The target is a nucleotidyltransferase substrate binding protein of the HI0074 family, from Sulfurivirga. Its site is a mostly helical surface with an adjoining loop, and the binder is an 80-residue minibinder.

Target sequence: MTDYSKLARALIHLRAQYDNWRTLPESTPALIREAVQESVIHRFETAWDALWKGLKRYLQDEVGLAEVPNGPNPILRLANENQLLPSSIDEWLYYARLRVQTAHDYSEQKAQEALEAMARFIADAEKLFSVLTGTTPDAYSPTR

Starting binder sequence: MLEELKKEFKKMSPDEQRFVASVLGNYYYYDAYYYGDEDIISSPRGKAPAALVDDYLEQNGISAEELFSDEALEEYRRRR

The two are predicted to dock like this:
């Protein structure tokens, strides 16, 4: 029985901070705006890592596959083959590339690219969460 | 860096200051609580914003209970 509570919380907190970032007052000092932006990126990294690992566990435990690769891209391809992804494999491989880019060197250009895709990623991640659990992150409750 | 940040922060209205302080405090203390990532608060990029939040609470007599989520508040108290 796979527990998705950590993934659910990561997705809730990513959405909350993304919404906060979008609503910062225009008068917000640049250093503060950058700190909140970095928080959104940090939460994206955490949510991404939890998501593909949760997807790996789902393939093992719910689909029952005996051999499951250890890495995000092959997990995504396997999930696509099993018709689990809520959008195109190309979109999911793009999100994986964004995650790799944020891990190397922080740059304003890479941060902006990830932020521009963030709303799309969050929507797709919540749809995938529903595929894995049958519910939304906000409504998720592990078994009693 | 903290003094420059304080100068720019003071240009904001009191309501804007409260919102921004809440966002920063919940980020820095919540992430440390949830993920155990104390490096964010100690990092060069996070040190000044975290100190700004602490100063804001102190200077305005605002309790952490007023601004922080339960998770962030727990970590804030643990560090005191």
């Amino acid at each position: 029985m796979t527990d998705y509570s950590k993934l659910a919380r990561a997705l809730i907190h990513l959405r909350a901070q993304y919404d906060n970032w979008r609503t910062l007052p225009e008068s917000t000092p640049a250093l503060i705006r950058e700190a909140v932006q970095e928080s959104v990126i940090h939460r994206f990294e955490t949510a991404w890592d939890a998501l593909w690992k949760g997807l790996k566990r789902y393939l093992q435990d719910e689909v029952g596959l005996a051999e499951v690769p250890n890495g995000p891209n092959p997990i995504l391809r396997l999930a696509n083959e099993n018709q689990l992804l809520p959008s195109s494999i190309d979109e999911w491989l793009y999100y994986a590339r964004l995650r790799v880019q944020t891990a190397h060197d922080y740059s304003e250009q890479k941060a902006q690219e990830a932020l521009e895709a963030m709303a799309r990623f969050i929507a797709d991640a919540e749809k995938l969460f529903s595929v894995l659990t049958g519910t939304t992150p906000d409504a998720y409750s592990p078994t009693r | 860096m903290l003094e420059e940040l304080k100068k720019e922060f003071k240009k904001m209205s009191p309501d804007e200051q409260r919102f921004v302080a809440s966002v920063l405090g919940n980020y820095y203390y919540y992430d440390a609580y949830y993920y155990g990532d104390e490096d964010i608060i100690s990092s060069p990029r996070g040190k000044a914003p975290a100190a700004l939040v602490d100063d804001y609470l102190e200077q305005n007599g605002i309790s952490a209970e007023e601004l922080f989520s339960d998770e962030a508040l727990e970590e804030y108290r643990r560090r005191r």

One end of the site is largely nonpolar, around target P25, P29, L31 and I32, while the other presents target K6, R9, H13, H42 and R43. All structures and outcomes described here come from computation, not measurement. Target residues are labelled as such, and all others belong to the binder.

The first variant is F9I+M12R. In helix 1, F9 grazes target P29 and I32, while the loop residue M12 rests against target P25, S27, T28 and P29. The result is a predicted loss, and the starting design stays. No reliable bound arrangement emerges, perhaps because charged arginine is a poor replacement for methionine's nonpolar packing.

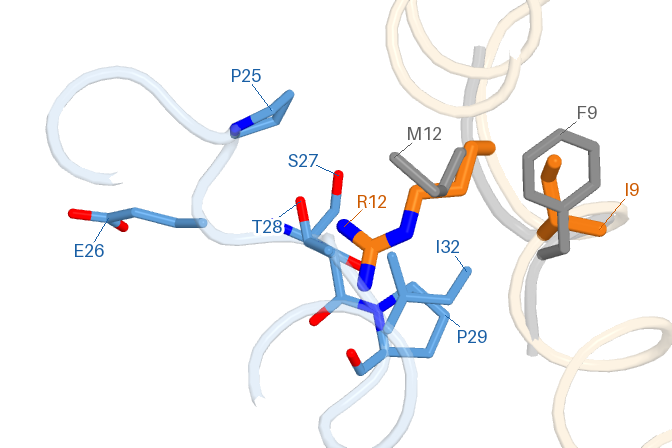
F9I+M12R laid onto the earlier design's pose near target P25, P29 and I32, with old side chains gray, new ones orange and target residues blue. Only one of the repeated predictions is pictured each time, with dashes for its possible hydrogen bonds; some don't hold up in repeat predictions, and the text doesn't count them.

E16R+Y34Q alters both ends of helix 2. E16 touches target P25 and hydrogen-bonds to target S27; Y34 lies against target K6 and R9, hydrogen-bonding to the former's backbone. This gives a predicted loss, with no dependable placement of the binder. Removing those hydrogen bonds may contribute, but neither substitution is isolated.

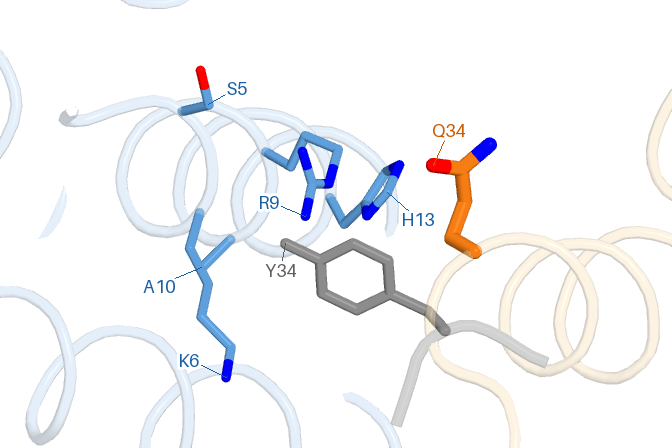
Y34Q beside target K6, R9 and H13.

L5A+Y35I shrinks L5, which contacts target L31 and I32, and Y35, which contacts target T46. Predicted binding is essentially unchanged, and the pair is not kept. A5 still reaches target L31 and I35 brushes target T46, suggesting that neither original side chain is essential.

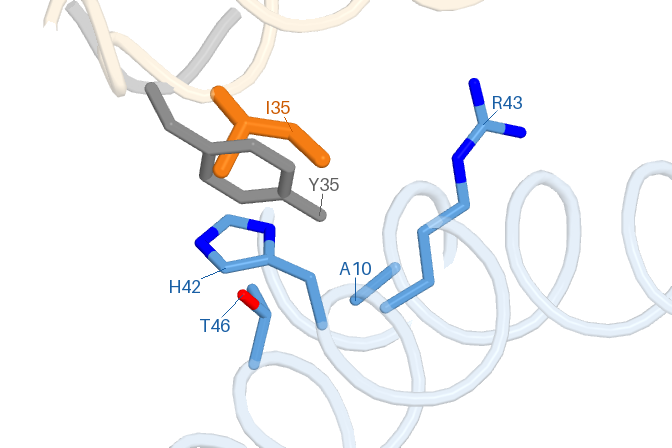
Y35I near target H42, R43 and T46.

In Y30E+Y35F, two helix 2 tyrosines change: Y30 packs against and hydrogen-bonds to target H13, and Y35 meets target T46. A predicted gain makes this the best design so far. Both new residues keep their packing partners, and E30 adds a salt bridge to target R43. Nearby, Y27 gains a hydrogen bond to target H42, while Y34 loses its own. Charge complementarity is a plausible cause, though F35 may share the credit.

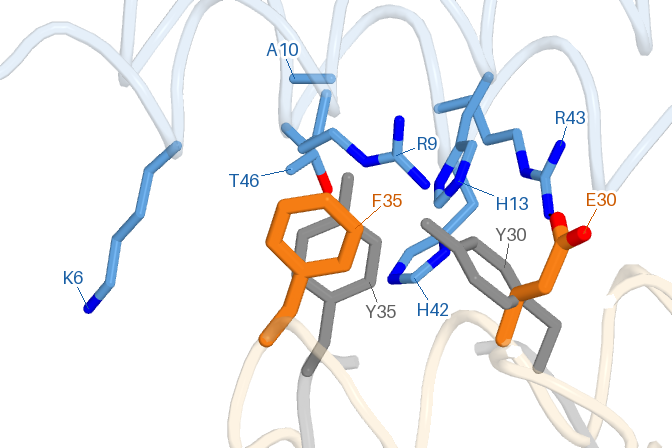
Y30E+Y35F with target H13, R43 and T46.

On that background, M12L+R45K changes two loop residues. M12 now touches target P25 and T28, and R45 lies against target E38 in a salt bridge. The pair brings a predicted loss. L12 contacts only target S27, and K45 keeps the bridge without the packing, so reduced surface contact may be responsible.

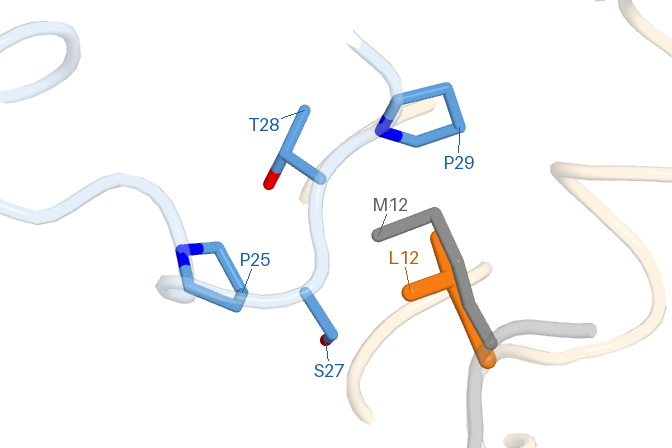
M12L beside target P25, S27, T28 and P29.

D31Q+R45F replaces D31 of helix 2, which hydrogen-bonds to target H42 and pairs with target R43, and R45, the partner of target E38. The predicted gain is large, and both substitutions are carried forward. Q31 hydrogen-bonds to target T46, while F45 spreads across target L31, E34, A35 and E38. The ring probably buries nonpolar surface, including the glutamates' carbon stems, and removing a charge beside E30 may also help.

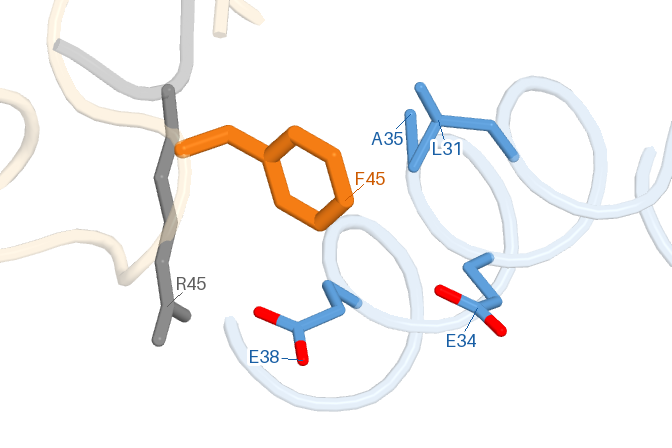
R45F with target L31, E34, A35 and E38.

Next comes E8R+E16F. E8, in helix 1, contacts target P29 and L31, and E16 still engages target P25 and S27. A large predicted loss follows. R8 retains only target P29; F16 meets target P25 and T28 but cannot make the hydrogen bond. That missing bond may matter, as may D39 losing its hold on target H42.

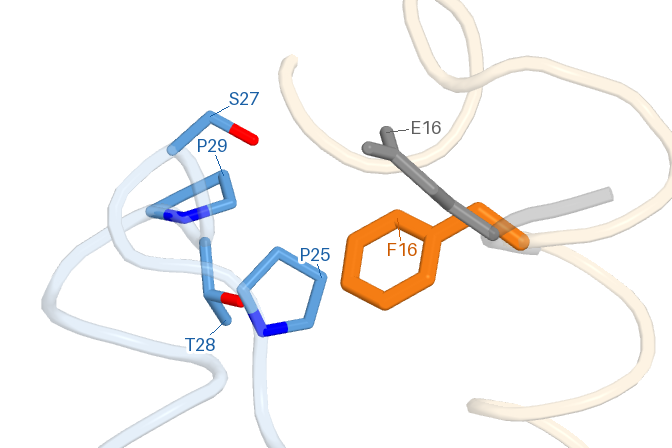
E16F near target P25, S27 and T28.

E30Y+E71S replaces E30, which touches target H13 and pairs with target R43, and E71 of helix 5, which pairs with target R9. The predicted loss is large, leaving no convincing complex. The starting design tolerates Y30, but there D31 pairs with target R43. After D31Q, the binder may depend on E30 for that role.

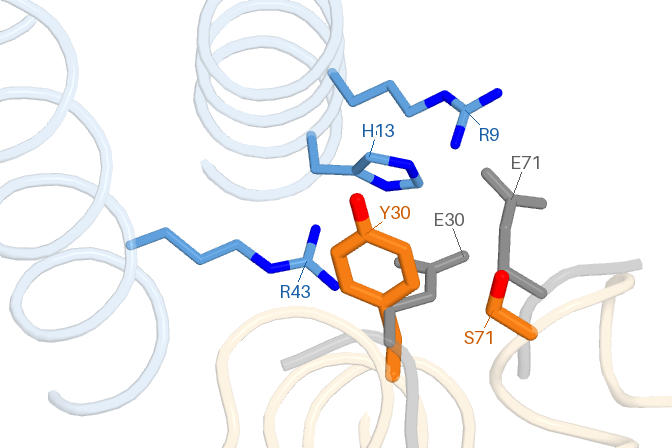
E30Y+E71S with target R9, H13 and R43.

E8L+F19G changes E8, next to target P29 and L31, and F19 of helix 2, which covers target N20 and L24. This variant suffers a large predicted loss and cannot be placed reliably. Glycine removes the ring's packing and tends to destabilize helices, making it the likelier culprit.

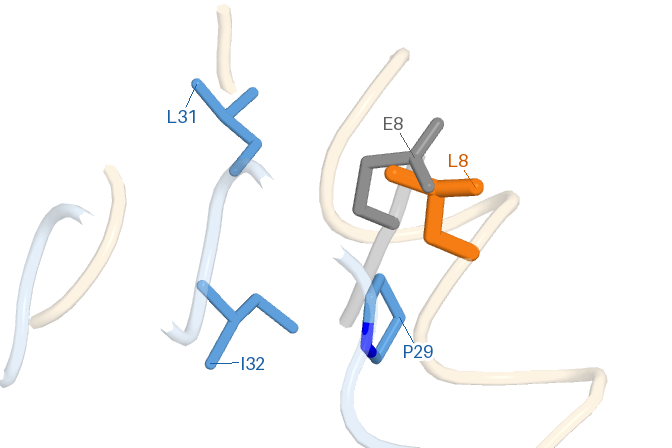
E8L beside target P29, L31 and I32.

With E30Y+F45T, the acid paired with target R43 changes along with the ring lying over target L31, E34, A35 and E38. The outcome is a large predicted loss, without a credible binding mode. Tyrosine lacks the charge and threonine the breadth, so both may contribute.

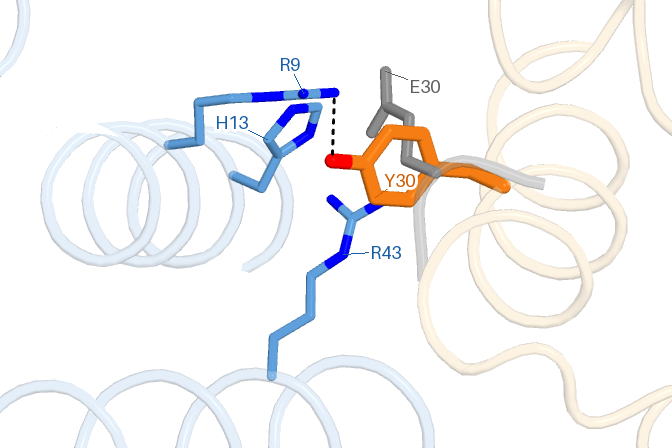
E30Y near target R9, H13 and R43.

F45W+L52V enlarges that same ring and shortens L52 of helix 4, which only skims target I32. There is no appreciable predicted change, so the best design so far stands. W45 covers the same target residues as F45, and V52 makes no lasting contact. The patch seems to accept either aromatic residue.

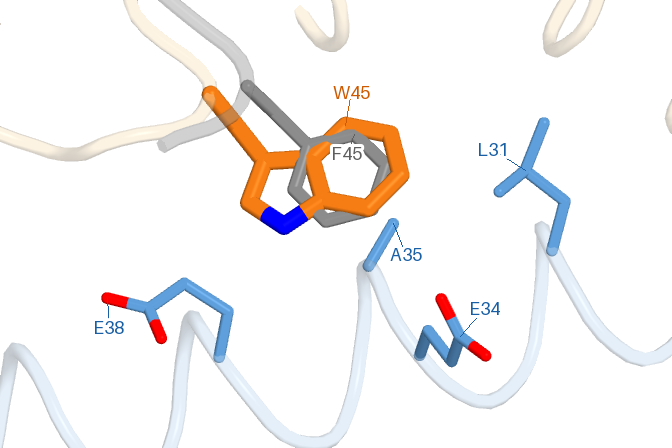
F45W with target L31, E34, A35 and E38.

E30Y+F45E again replaces the partner of target R43 and the ring beside target E34 and E38. It produces a large predicted loss, and the binder's position is uncertain. Besides the missing salt bridge, repulsion between E45 and the target's glutamates could be involved.

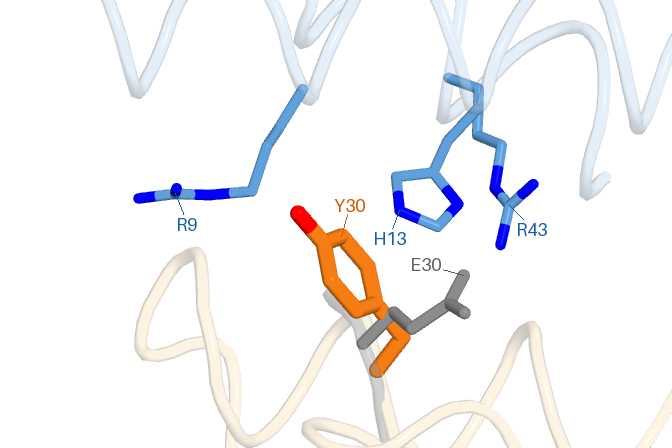
E30Y alongside target R9, H13 and R43.

E8Y+E30M exchanges two glutamates, one against target P29 and L31, the other against target H13 and R43. A large predicted loss results, with no well-defined complex. Methionine resembles glutamate in length but is neutral, which again points to the charge at position 30, although E8Y confounds the comparison.

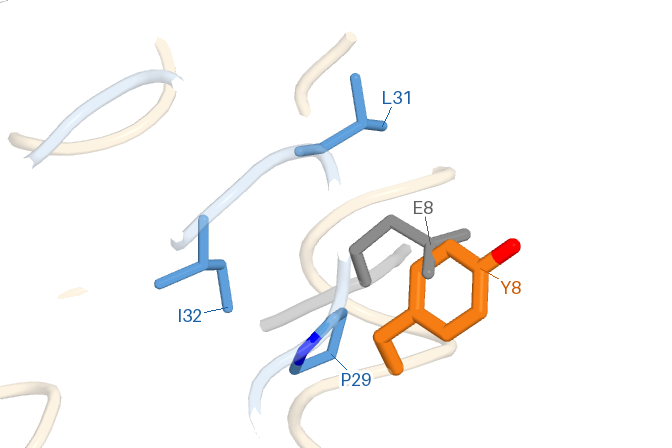
E8Y near target P29, L31 and I32.

V20W+Y27N affects the middle of helix 2. V20 touches target I32, and Y27 lies across target S39, H42 and R43, hydrogen-bonding to the histidine. Here the predicted loss is large, and no trustworthy arrangement appears. Tryptophan may crowd the interface, while asparagine is probably too short to replace the ring.

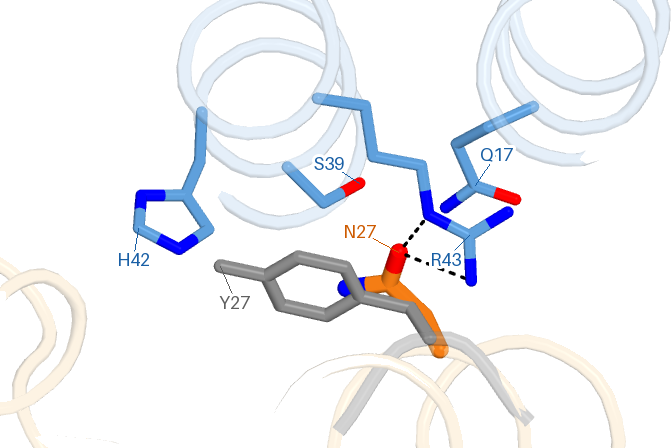
Y27N with target S39, H42 and R43.

L5F+L24M replaces L5, now touching target L31, and L24 of helix 2, against target A35 and V36. The variant shows a predicted loss. F5 extends to target I32 and A35 and M24 keeps its partners, so their contacts do not explain it. A shift in fit is possible, since F9 leaves target I32 and V23 loses a backbone hydrogen bond with target Q17.

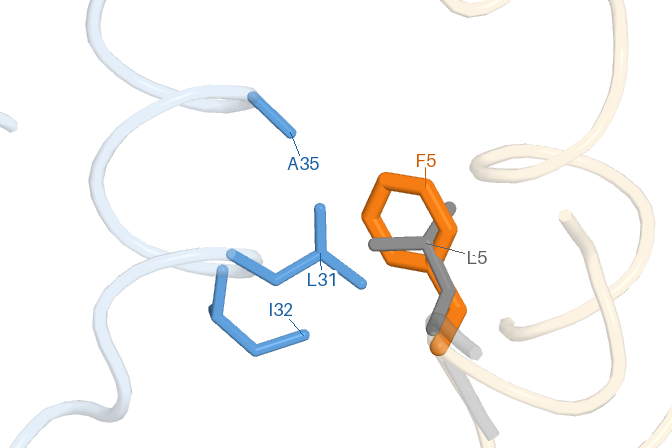
L5F beside target L31, I32 and A35.

Y34D+I40V changes Y34, now against target R9 and H13, and I40 of helix 3, against target H42. This yields a predicted gain, and both are kept. D34 forms a salt bridge with target R9 and a backbone hydrogen bond with target K6. V40 scarcely reaches target H42, and Q31 loses its bond to target T46, so the new charge pairing is the likelier benefit.

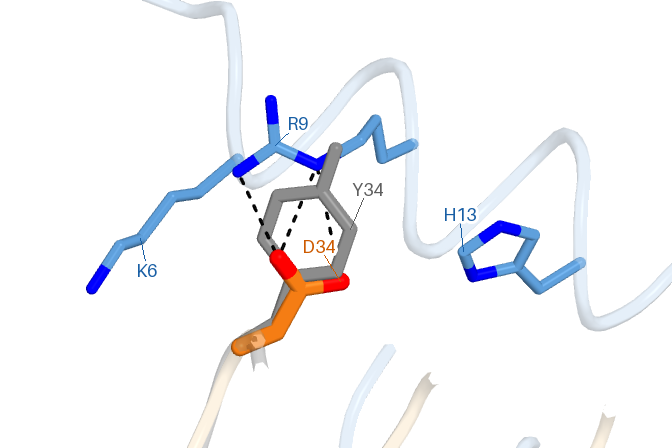
Y34D with target K6, R9 and H13.

The best design overall carries Y30E+D31Q+Y34D+Y35F+I40V+R45F, a large predicted gain over the start, with a confidently modelled interface.

Final binder sequence: MLEELKKEFKKMSPDEQRFVASVLGNYYYEQAYDFGDEDVISSPFGKAPAALVDDYLEQNGISAEELFSDEALEEYRRRR

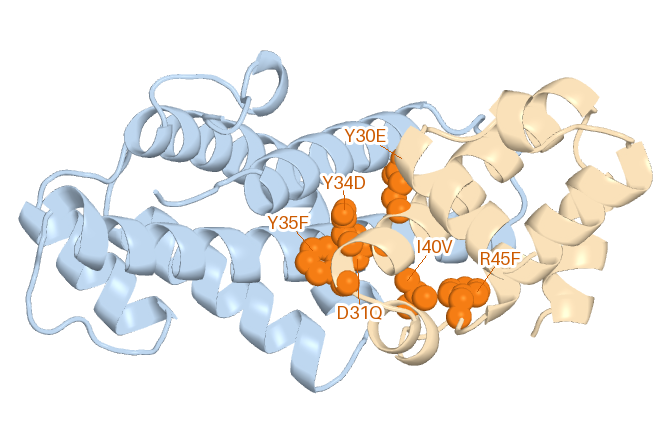
The whole final complex, with the target pale blue, the binder pale orange and side chains that differ from the start as orange spheres.

Against this target, the predictions favor acids facing the basic end of the site: E30 for target R43 and D34 for target R9. They also favor an aromatic ring at position 45, phenylalanine or tryptophan, over target L31, E34, A35 and E38. Along helix 2, the preferred design keeps E16 hydrogen-bonded to target S27, nonpolar packing from F19, V20, V23 and L24, and Y27 against target H42. Flexible, nonpolar M12 sits by target P29 and I32, while positions 5, 35, 40 and 52 appear to tolerate smaller side chains.

The predictions disfavor neutralizing position 30 once D31 is gone, a small polar or acidic residue at 45, glycine at 19, bulk at 20, a short side chain at 27, and replacing E8, M12 or E16. Because every substitution comes paired with another, these preferences for individual positions remain inferences.